Substitutions in a minibinder against a SnoaL-like protein

The target was a SnoaL-like domain-containing protein from Pseudomonadota.

Target sequence: MKNSFFKTMILTLLSSQAVPAQDAPADVNAGQTDLIEKLAARVQYLEDIIAIQQLQSKYTQLLFTQDYAKIIEQCFAKKAEGIEIEFSDSGVYRGIDGVKRLYTAFEATKQIPGFFTMHLTVNPYIVIARDGQSARSSWMSPGATASSAGARWVWGPYYVDYIREDGEWRIHKTKFVPLFRNRYENSWVQETDHGSVRSSLSVEPDAPPTLYKPYDSKQTDLFKDFPGLPEPY

Starting binder: MNKYLKKMLGDDVDDVFGNNEMGDQMMDYLEELFKENKNNPEKLKKAIKAFKKMKKDGKSGSEIFLEILKILK

In silico complex, binder last:
């Protein structure tokens, strides 16, 4: 009868029939190797979740401080296919060239006294792919924009895909869908003009937005066409 | 709304600057500048002329914005 109660044995232990014909050291080593690999995978997953959150926070902080060149260089992927930005009140900007076009146009905002735009991407729901090389996420973004000439609320979800590129997490695709964009003086219920679907000549998009549904307090299907939470993949 | 700006430049300013987060702030500030210069019709005429010419030439809204700033500030 072998002693087989290894349950509490963080100890040195081994096996009750373990005994001499000891492929038991090999069996014990295989079990320890399996545990180490599982623990390493869990640690990697937690580190990746933290790194993705740091990246998203970096993006929104650089946006706030108008460090647009750093957004392009430090936040977005450079090699992956299918890089894109979508703002549902503007359109879709494709490839690193589309990213550059959009953020280069934002440089003009530095000439507006008191300008800021603050997007607080919070409340993340992140799914990392089983192979650990990409991620999908959903965020809530309370926010505000201002200048010397006025202030507005701007709130809506973000849907952000990330990719590991040369060992670093980078933004692959990002989509902001403002639910409401109202003047400070009007509540989002009182505001009748949350913007319209129109690309500007200032920043010509490569395609129209894939979703545009500004807040309408008279409707009961506000979120019908909104992306859901990311699924495991 | 930017009613004064649209009176001066036309209703198509949304097409030029965008009816989006960035365009809102550009139009709000331009409206302030136009109002501040309401007693300087020569600057206003020059800004309007620049807007129309640059729009016709296919210049970006950001380029147009910066040029109008140079004229009105």
């Amino acid at each position: 009868m072998k002693n087989s109660f290894f349950k509490t044995m963080i100890l040195t232990l081994l096996s009750s029939q373990a005994v001499p014909a000891q492929d038991a050291p090999a069996d014990v080593n295989a079990g320890q190797t399996d545990l180490i690999e599982k623990l390493a995978a869990r640690v990697q997953y937690l580190e990746d979740i933290i790194a993705i959150q740091q990246l998203q926070s970096k993006y929104t902080q650089l946006l706030f401080t108008q460090d647009y060149a750093k957004i392009i260089e430090q936040c977005f992927a450079k090699k992956a296919e299918g890089i894109e930005i979508e703002f549902s009140d503007s359109g879709v900007y494709r490839g690193i060239d589309g990213v550059k076009r959009l953020y280069t146009a934002f440089e003009a905002t530095k000439q507006i006294p008191g300008f800021f735009t603050m997007h607080l991407t919070v409340n993340p729901y992140i799914v990392i792919a089983r192979d650990g090389q990409s991620a999908r996420s959903s965020w809530m973004s309370p926010g505000a924009t201002a200048s010397s000439a006025g202030a507005r609320w701007v709130w809506g979800p973000y849907y952000v895909d990330y990719i590991r590129e040369d060992g670093e997490w980078r933004i692959h695709k990002t989509k902001f869908v403002p639910l409401f964009r109202n003047r400070y003086e009007n509540s989002w219920v009182q505001e009748t003009d949350h913007g319209s679907v129109r690309s500007s000549l200032s920043v010509e998009p490569d395609a129209p937005p894939t979703l545009y549904k500004p807040y309408d307090s008279k409707q009961t299907d506000l979120f019908k066409d909104f992306p859901g939470l990311p699924e495991p993949y | 709304m930017n009613k004064y700006l649209k009176k001066m430049l036309g209703d198509d300013v949304d097409d030029v600057f965008g009816n989006n987060e960035m365009g809102d702030q550009m139009m709000d500030y331009l409206e302030e500048l136009f109002k501040e210069n309401k007693n300087n019709p020569e600057k206003l005429k020059k800004a309007i002329k620049a807007f129309k010419k640059m729009k016709k030439d296919g210049k970006s809204g950001s380029e147009i914005f910066l040029e109008i700033l140079k004229i009105l500030k």

All structures and changes in binding described here came from computational prediction, and none was measured at the bench.

1. M26F changed a methionine in the binder's third helix that only grazed target A108 and I112. My reading of the prediction was that it strengthened binding, and it became the parent. The ring lay against target A108, T109 and I112, probably filling this largely nonpolar patch better than the flexible methionine had.

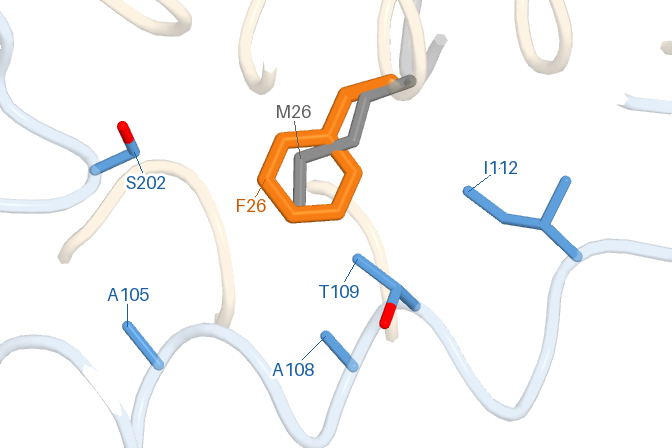
M26F beside target A108, T109 and I112, with the old side chain gray, the new one orange and target residues blue. Throughout, dashed lines are the polar contacts of just the one model drawn; some don't hold up in repeat predictions, and the text doesn't count them.

2. N19E+N20A+Q25L altered two loop asparagines, which hydrogen-bonded to target R181, S196 and S90, and a helical glutamine resting on target F115. The modelled variant looked like a large step backward and was dropped. E19 paired with target R198 but sat near the like-charged D193, while A20 lost the S90 hydrogen bond. Either could have hurt; L25 still touched F115.

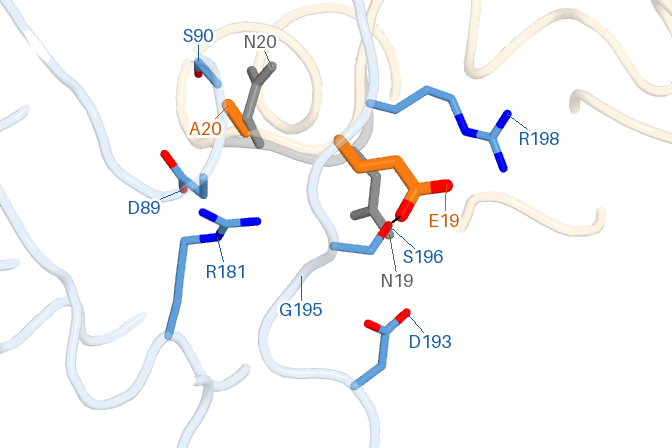
N19E and N20A among target D89, S90, R181, D193 and R198.

3. N19R revisited the loop asparagine that bonded to target R181 and S196 and touched G195. With this substitution, predicted binding went up, giving a new parent. Arginine kept the backbone hydrogen bonds and added a salt bridge to target D193, which apparently outweighed its closeness to the positive R181.

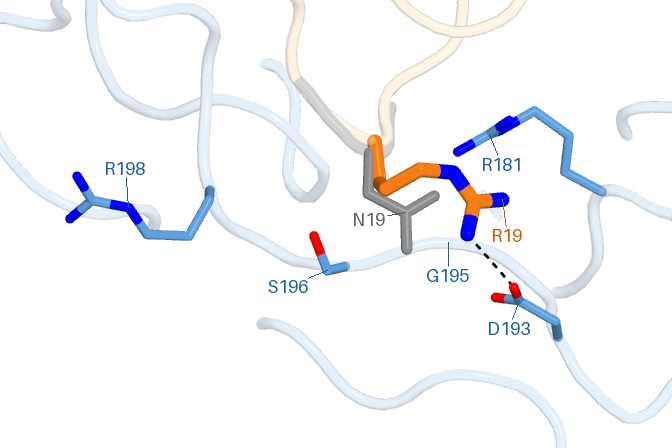
N19R with target R181, D193, G195 and S196.

4. F65W enlarged a ring in the binder's fifth helix that lay against target A108 and I112. The binder bearing it fell far below the parent in the prediction and was set aside. Tryptophan kept both partners and added target Q111, so its contacts did not explain the drop, though binder E32 lost some packing against target S148.

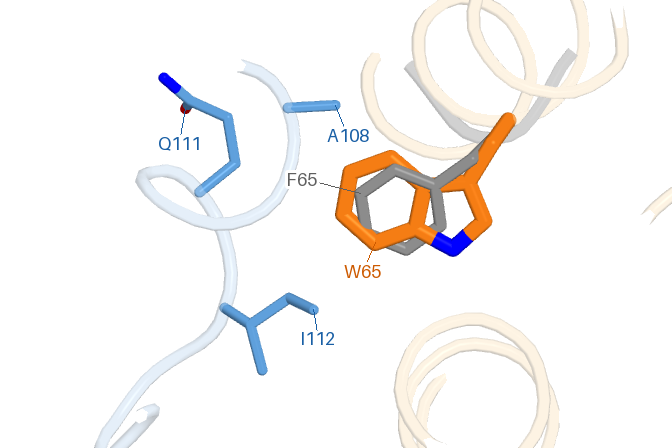
F65W next to target A108, Q111 and I112.

5. Y29R+E32R+F65Y changed the binder's tyrosine on target I112 and P113, its glutamate bonded to S148, and its phenylalanine on A108 and I112. The computed effect on binding was a severe loss, so the parent stayed. The binder could not be placed reliably, leaving no contacts to read. Adding positive charge and polarity around a nonpolar patch was one plausible cause.

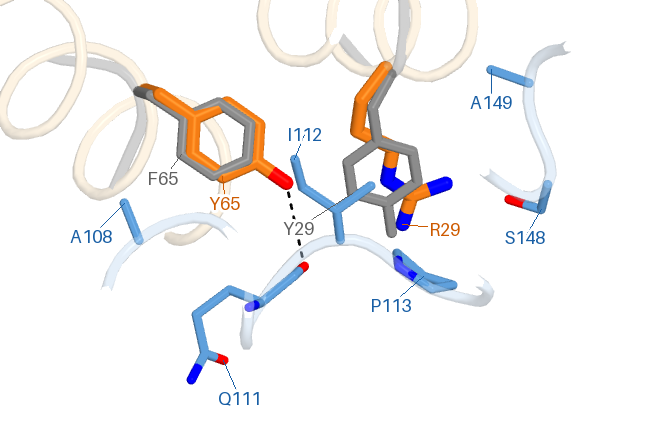
Y29R and F65Y with target A108, Q111, I112, P113 and S148.

6. E21G+D24E+F26L fell within the third helix, where E21 hydrogen-bonded to target T117 and H119, D24 paired with R181, and F26 covered A108, T109 and I112. This variant was predicted to be a much weaker binder and was discarded. E24 kept the salt bridge, but G21 and L26 hardly reached the target, making those two the likelier culprits.

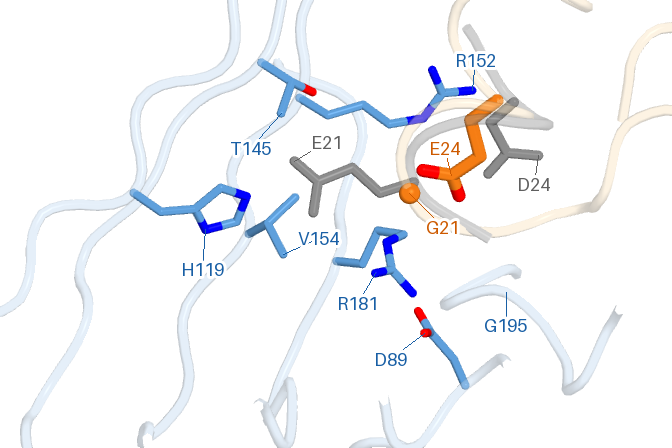
E21G and D24E near target D89, H119, R152 and R181.

7. M22D put a charge in place of a third-helix methionine touching target F106. I took the prediction to mean weaker binding, and the parent stood. Aspartate still met F106 and gained a hydrogen bond to target S202, but that probably did not repay the cost of holding a carboxylate against an aromatic ring.

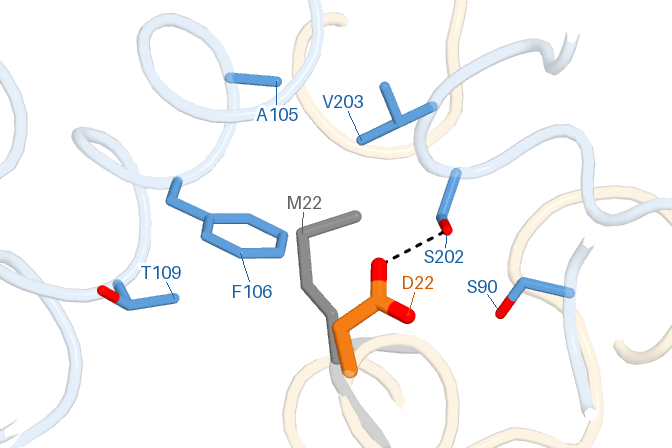
M22D with target F106, T109 and S202.

8. N2Y+E42A+S62V combined three distant sites. Binder N2 brushed target R183, E42 in the fourth helix had no lasting contact, and S62 in the fifth touched target A105. In the model this looked like an improvement, and it became the parent. Y2 hydrogen-bonded to target R152, while V62 settled against L201 and S202 with a backbone bond to L201. A42 stayed clear of the target. Both new sets of contacts may have helped, but neither was tested alone.

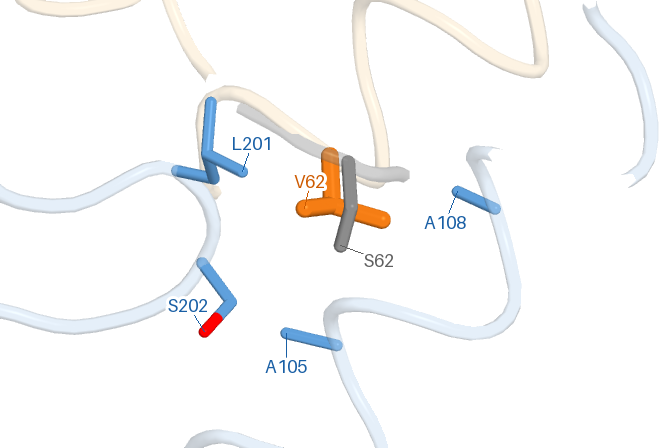
S62V among target A105, A108, L201 and S202.

9. F17G removed a second-helix side chain that only skimmed target S199, S200 and L201. Predicted binding went down sharply, and the variant was dropped. G17 made no steady contact, and nearby R19 lost its hold on target S196. I suspect the phenylalanine supported the binder's local shape, which a flexible glycine could not.

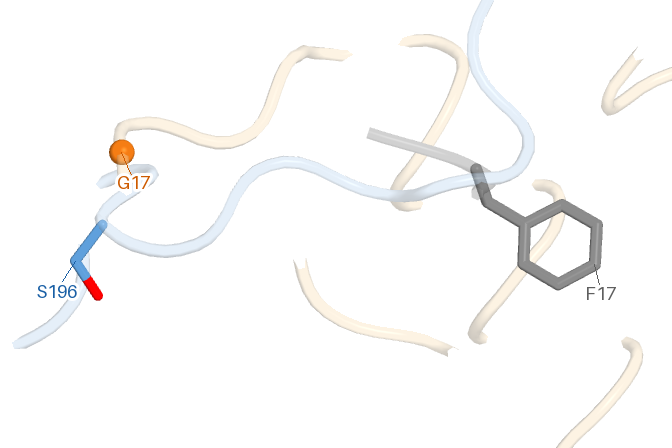
F17G near target S196, with the old binder laid onto the new pose.

10. F26W+D28L+E32F replaced the binder's ring on target A108, T109, I112 and L201, its salt bridge to R152, and its hydrogen bond to S148. The binder bearing these underperformed the parent in the calculation and was not kept. W26 shifted to target S202, L28 touched A149 and G150, and F32 found no steady partner. The extra hydrophobic bulk seemed a poor trade for specific polar pairings.

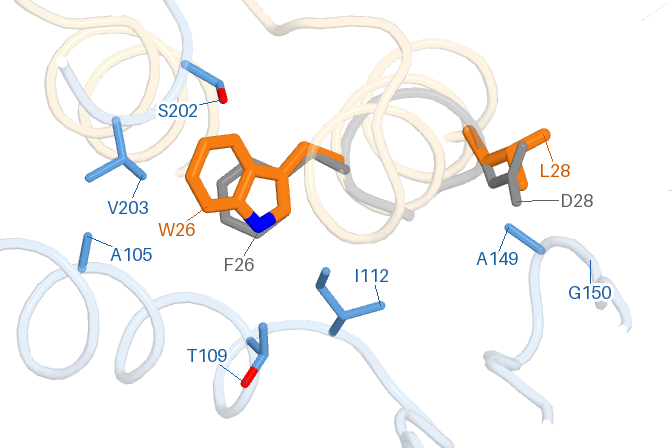
F26W and D28L with target T109, I112, A149, G150 and S202.

11. M22W enlarged the methionine that by then contacted target F106, F115 and L201. The predicted effect on binding was about nil, so methionine stayed. Tryptophan reached target L63, F106, T109, F115 and T117. The pocket evidently had room for a large nonpolar group, although wider contact brought no gain.

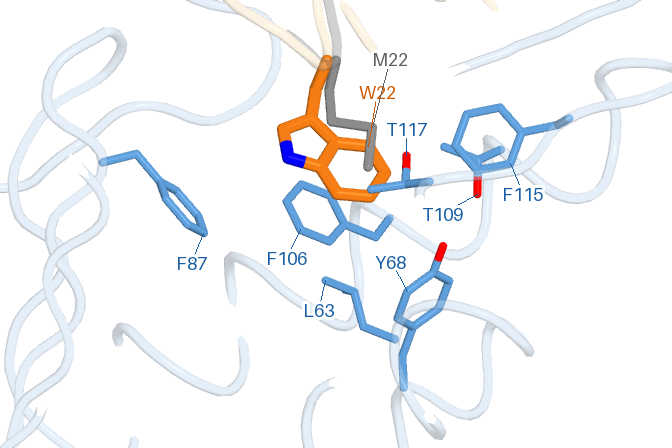
M22W among target L63, F106, T109, F115 and T117.

12. Y2F+R19V+E21L stripped the polar groups that bound target R152, D193 and H119, respectively. This variant was a far weaker binder by prediction and went no further. F2 and V19 made only glancing contacts, and L21 moved to target F87. The combined loss of hydrogen bonds and the salt bridge probably accounted for it.

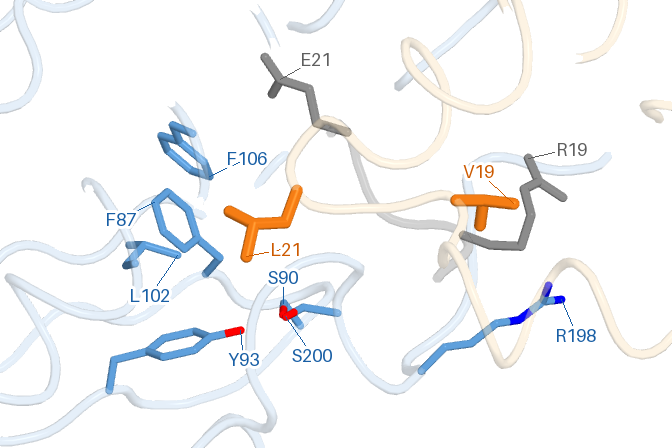
E21L and R19V with target F87, S90, F106 and R198.

13. M22Q+Q25I+V62M changed the binder's methionine in the target F106 pocket, its glutamine bonded to the backbone of F116 and A146, and its valine against L201 and S202. My reading of the model was that binding weakened, and the parent remained. Q22 retained only F106, I25 touched F115 but lost the hydrogen bonds, and M62 moved to A105 and A108. Any of these might have contributed.

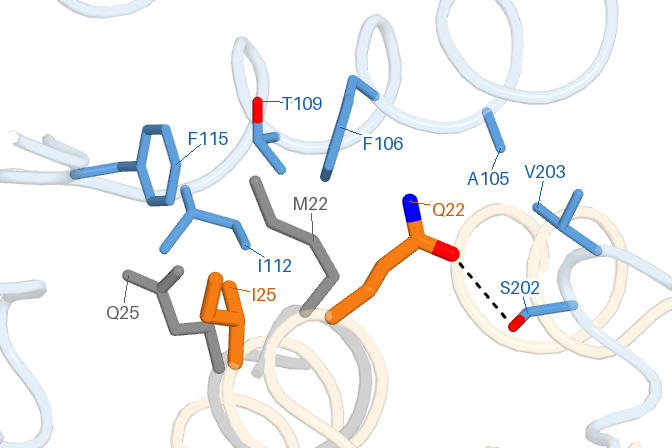
Q25I and M22Q near target F106, T109, I112 and F115.

14. F26L+V62T+F65H altered both binder phenylalanines on target I112 and the valine beside target L201. The computed result looked like a step backward and was not carried on. L26 scarcely reached I112, T62 lost L201, and H65 still touched I112. Smaller or more polar side chains presumably covered this nonpolar surface less well.

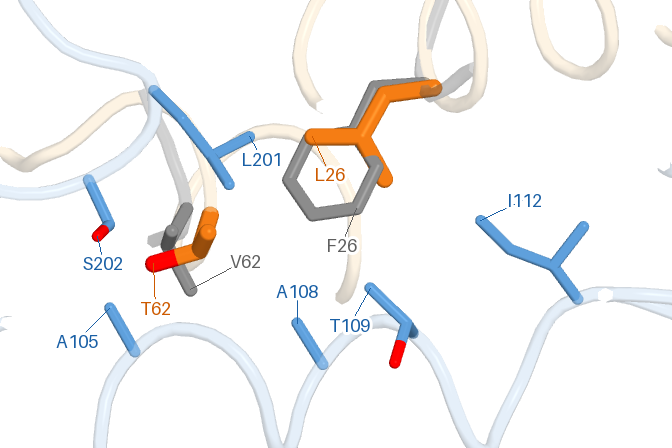
V62T and F26L with target A108, I112, L201 and S202.

15. N20D+L69V+K73R changed the loop asparagine at target D89 and S90, a fifth-helix leucine against target Q111, and the terminal lysine that just reached Q111. With these, predicted binding rose, and the variant became the parent. D20 kept the S90 hydrogen bond, V69 withdrew from the target, and R73 bonded to both the side chain and backbone of Q111. That grip was a plausible source of the gain, though it was never isolated.

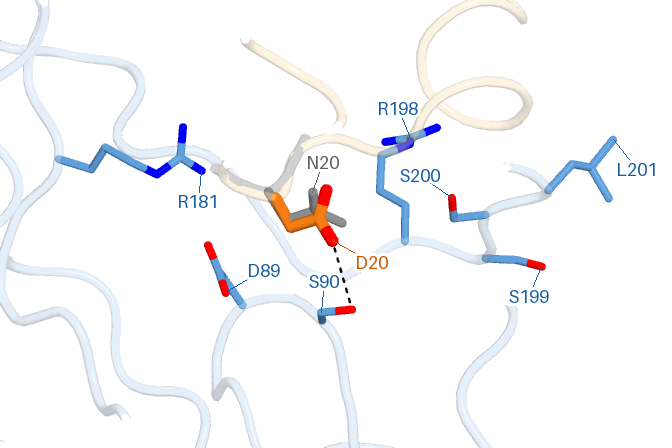
N20D with target D89, S90, R181 and S200.

16. G18P+V62I+F65L replaced a loop glycine grazing target S200, the valine on S202, and the ring on A108 and I112. The binder bearing them was predicted to fare far worse than the parent, which was retained. P18 lay along target R198 to L201 and I62 gained contacts, but L65 lost I112, and the backbone bond from binder G61 to target L201 disappeared. A stiffened loop or the missing ring could have been responsible.

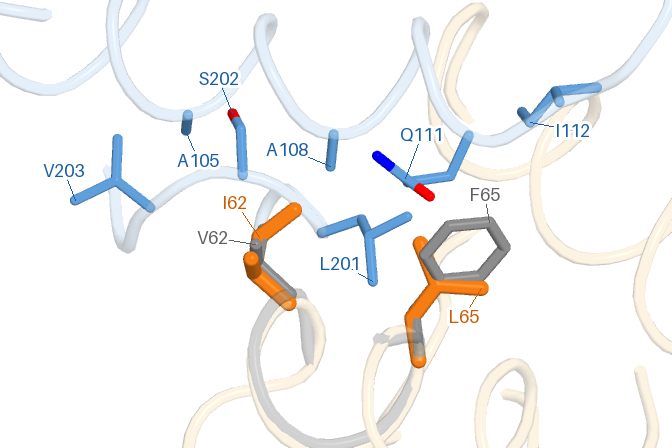
V62I and F65L among target A108, I112, L201 and S202.

17. D15E+R19K+E21H changed the second-helix aspartate paired with target R198, the arginine paired with D193, and the glutamate bonded to T117 and H119. The modelled effect was a steep loss of binding, and the variant was dropped. E15 lost steady contact, K19 kept only a backbone bond to R181, and H21 turned to F87 and D89. Keeping the charge at 15 and 19 did not preserve their salt bridges, suggesting that length and geometry also mattered.

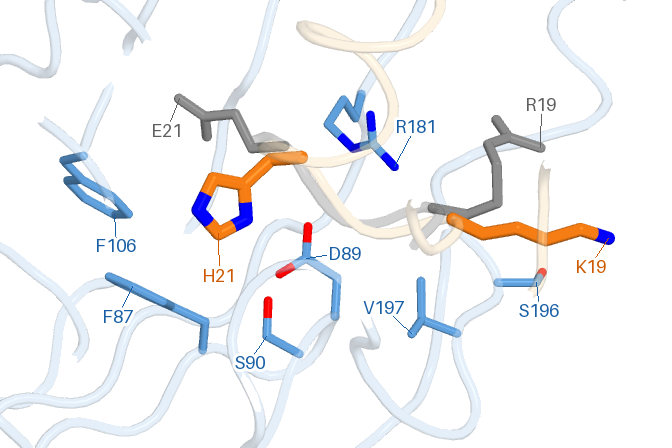
E21H and R19K with target F87, D89, R181 and S196.

The best design was variant 15, carrying N2Y+N19R+N20D+M26F+E42A+S62V+L69V+K73R. It was predicted to bind far better than the starting binder, with a confidently modelled interface.

Final binder: MYKYLKKMLGDDVDDVFGRDEMGDQFMDYLEELFKENKNNPAKLKKAIKAFKKMKKDGKSGVEIFLEIVKILR

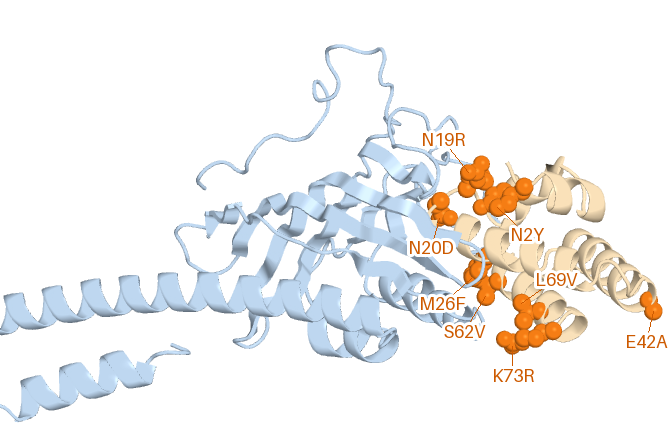
The final complex, with the target pale blue, the binder pale orange and the side chains that differ from the start as orange spheres.

For this target, the predictions favored nonpolar cover on one side of the site: phenylalanine at binder 26 and 65 over target A108 and I112, and methionine or tryptophan at 22 against F106. They also favored a precise polar network, with binder R19 on target D193, E21 on T117 and H119, and the acids D15, D24 and D28 on R198, R181 and R152. Binder Y2, V62, D20 and R73 belonged to favored combinations, so their individual worth remained uncertain, as did that of the polar residues changed only in groups.

The clearest things to avoid, each tested alone, were aspartate at binder 22, tryptophan at 65 and glycine at 17. The combined variants also argued against shrinking either phenylalanine at 26 or 65, swapping polar partners for hydrophobic ones, or assuming that side chains of the same charge were interchangeable.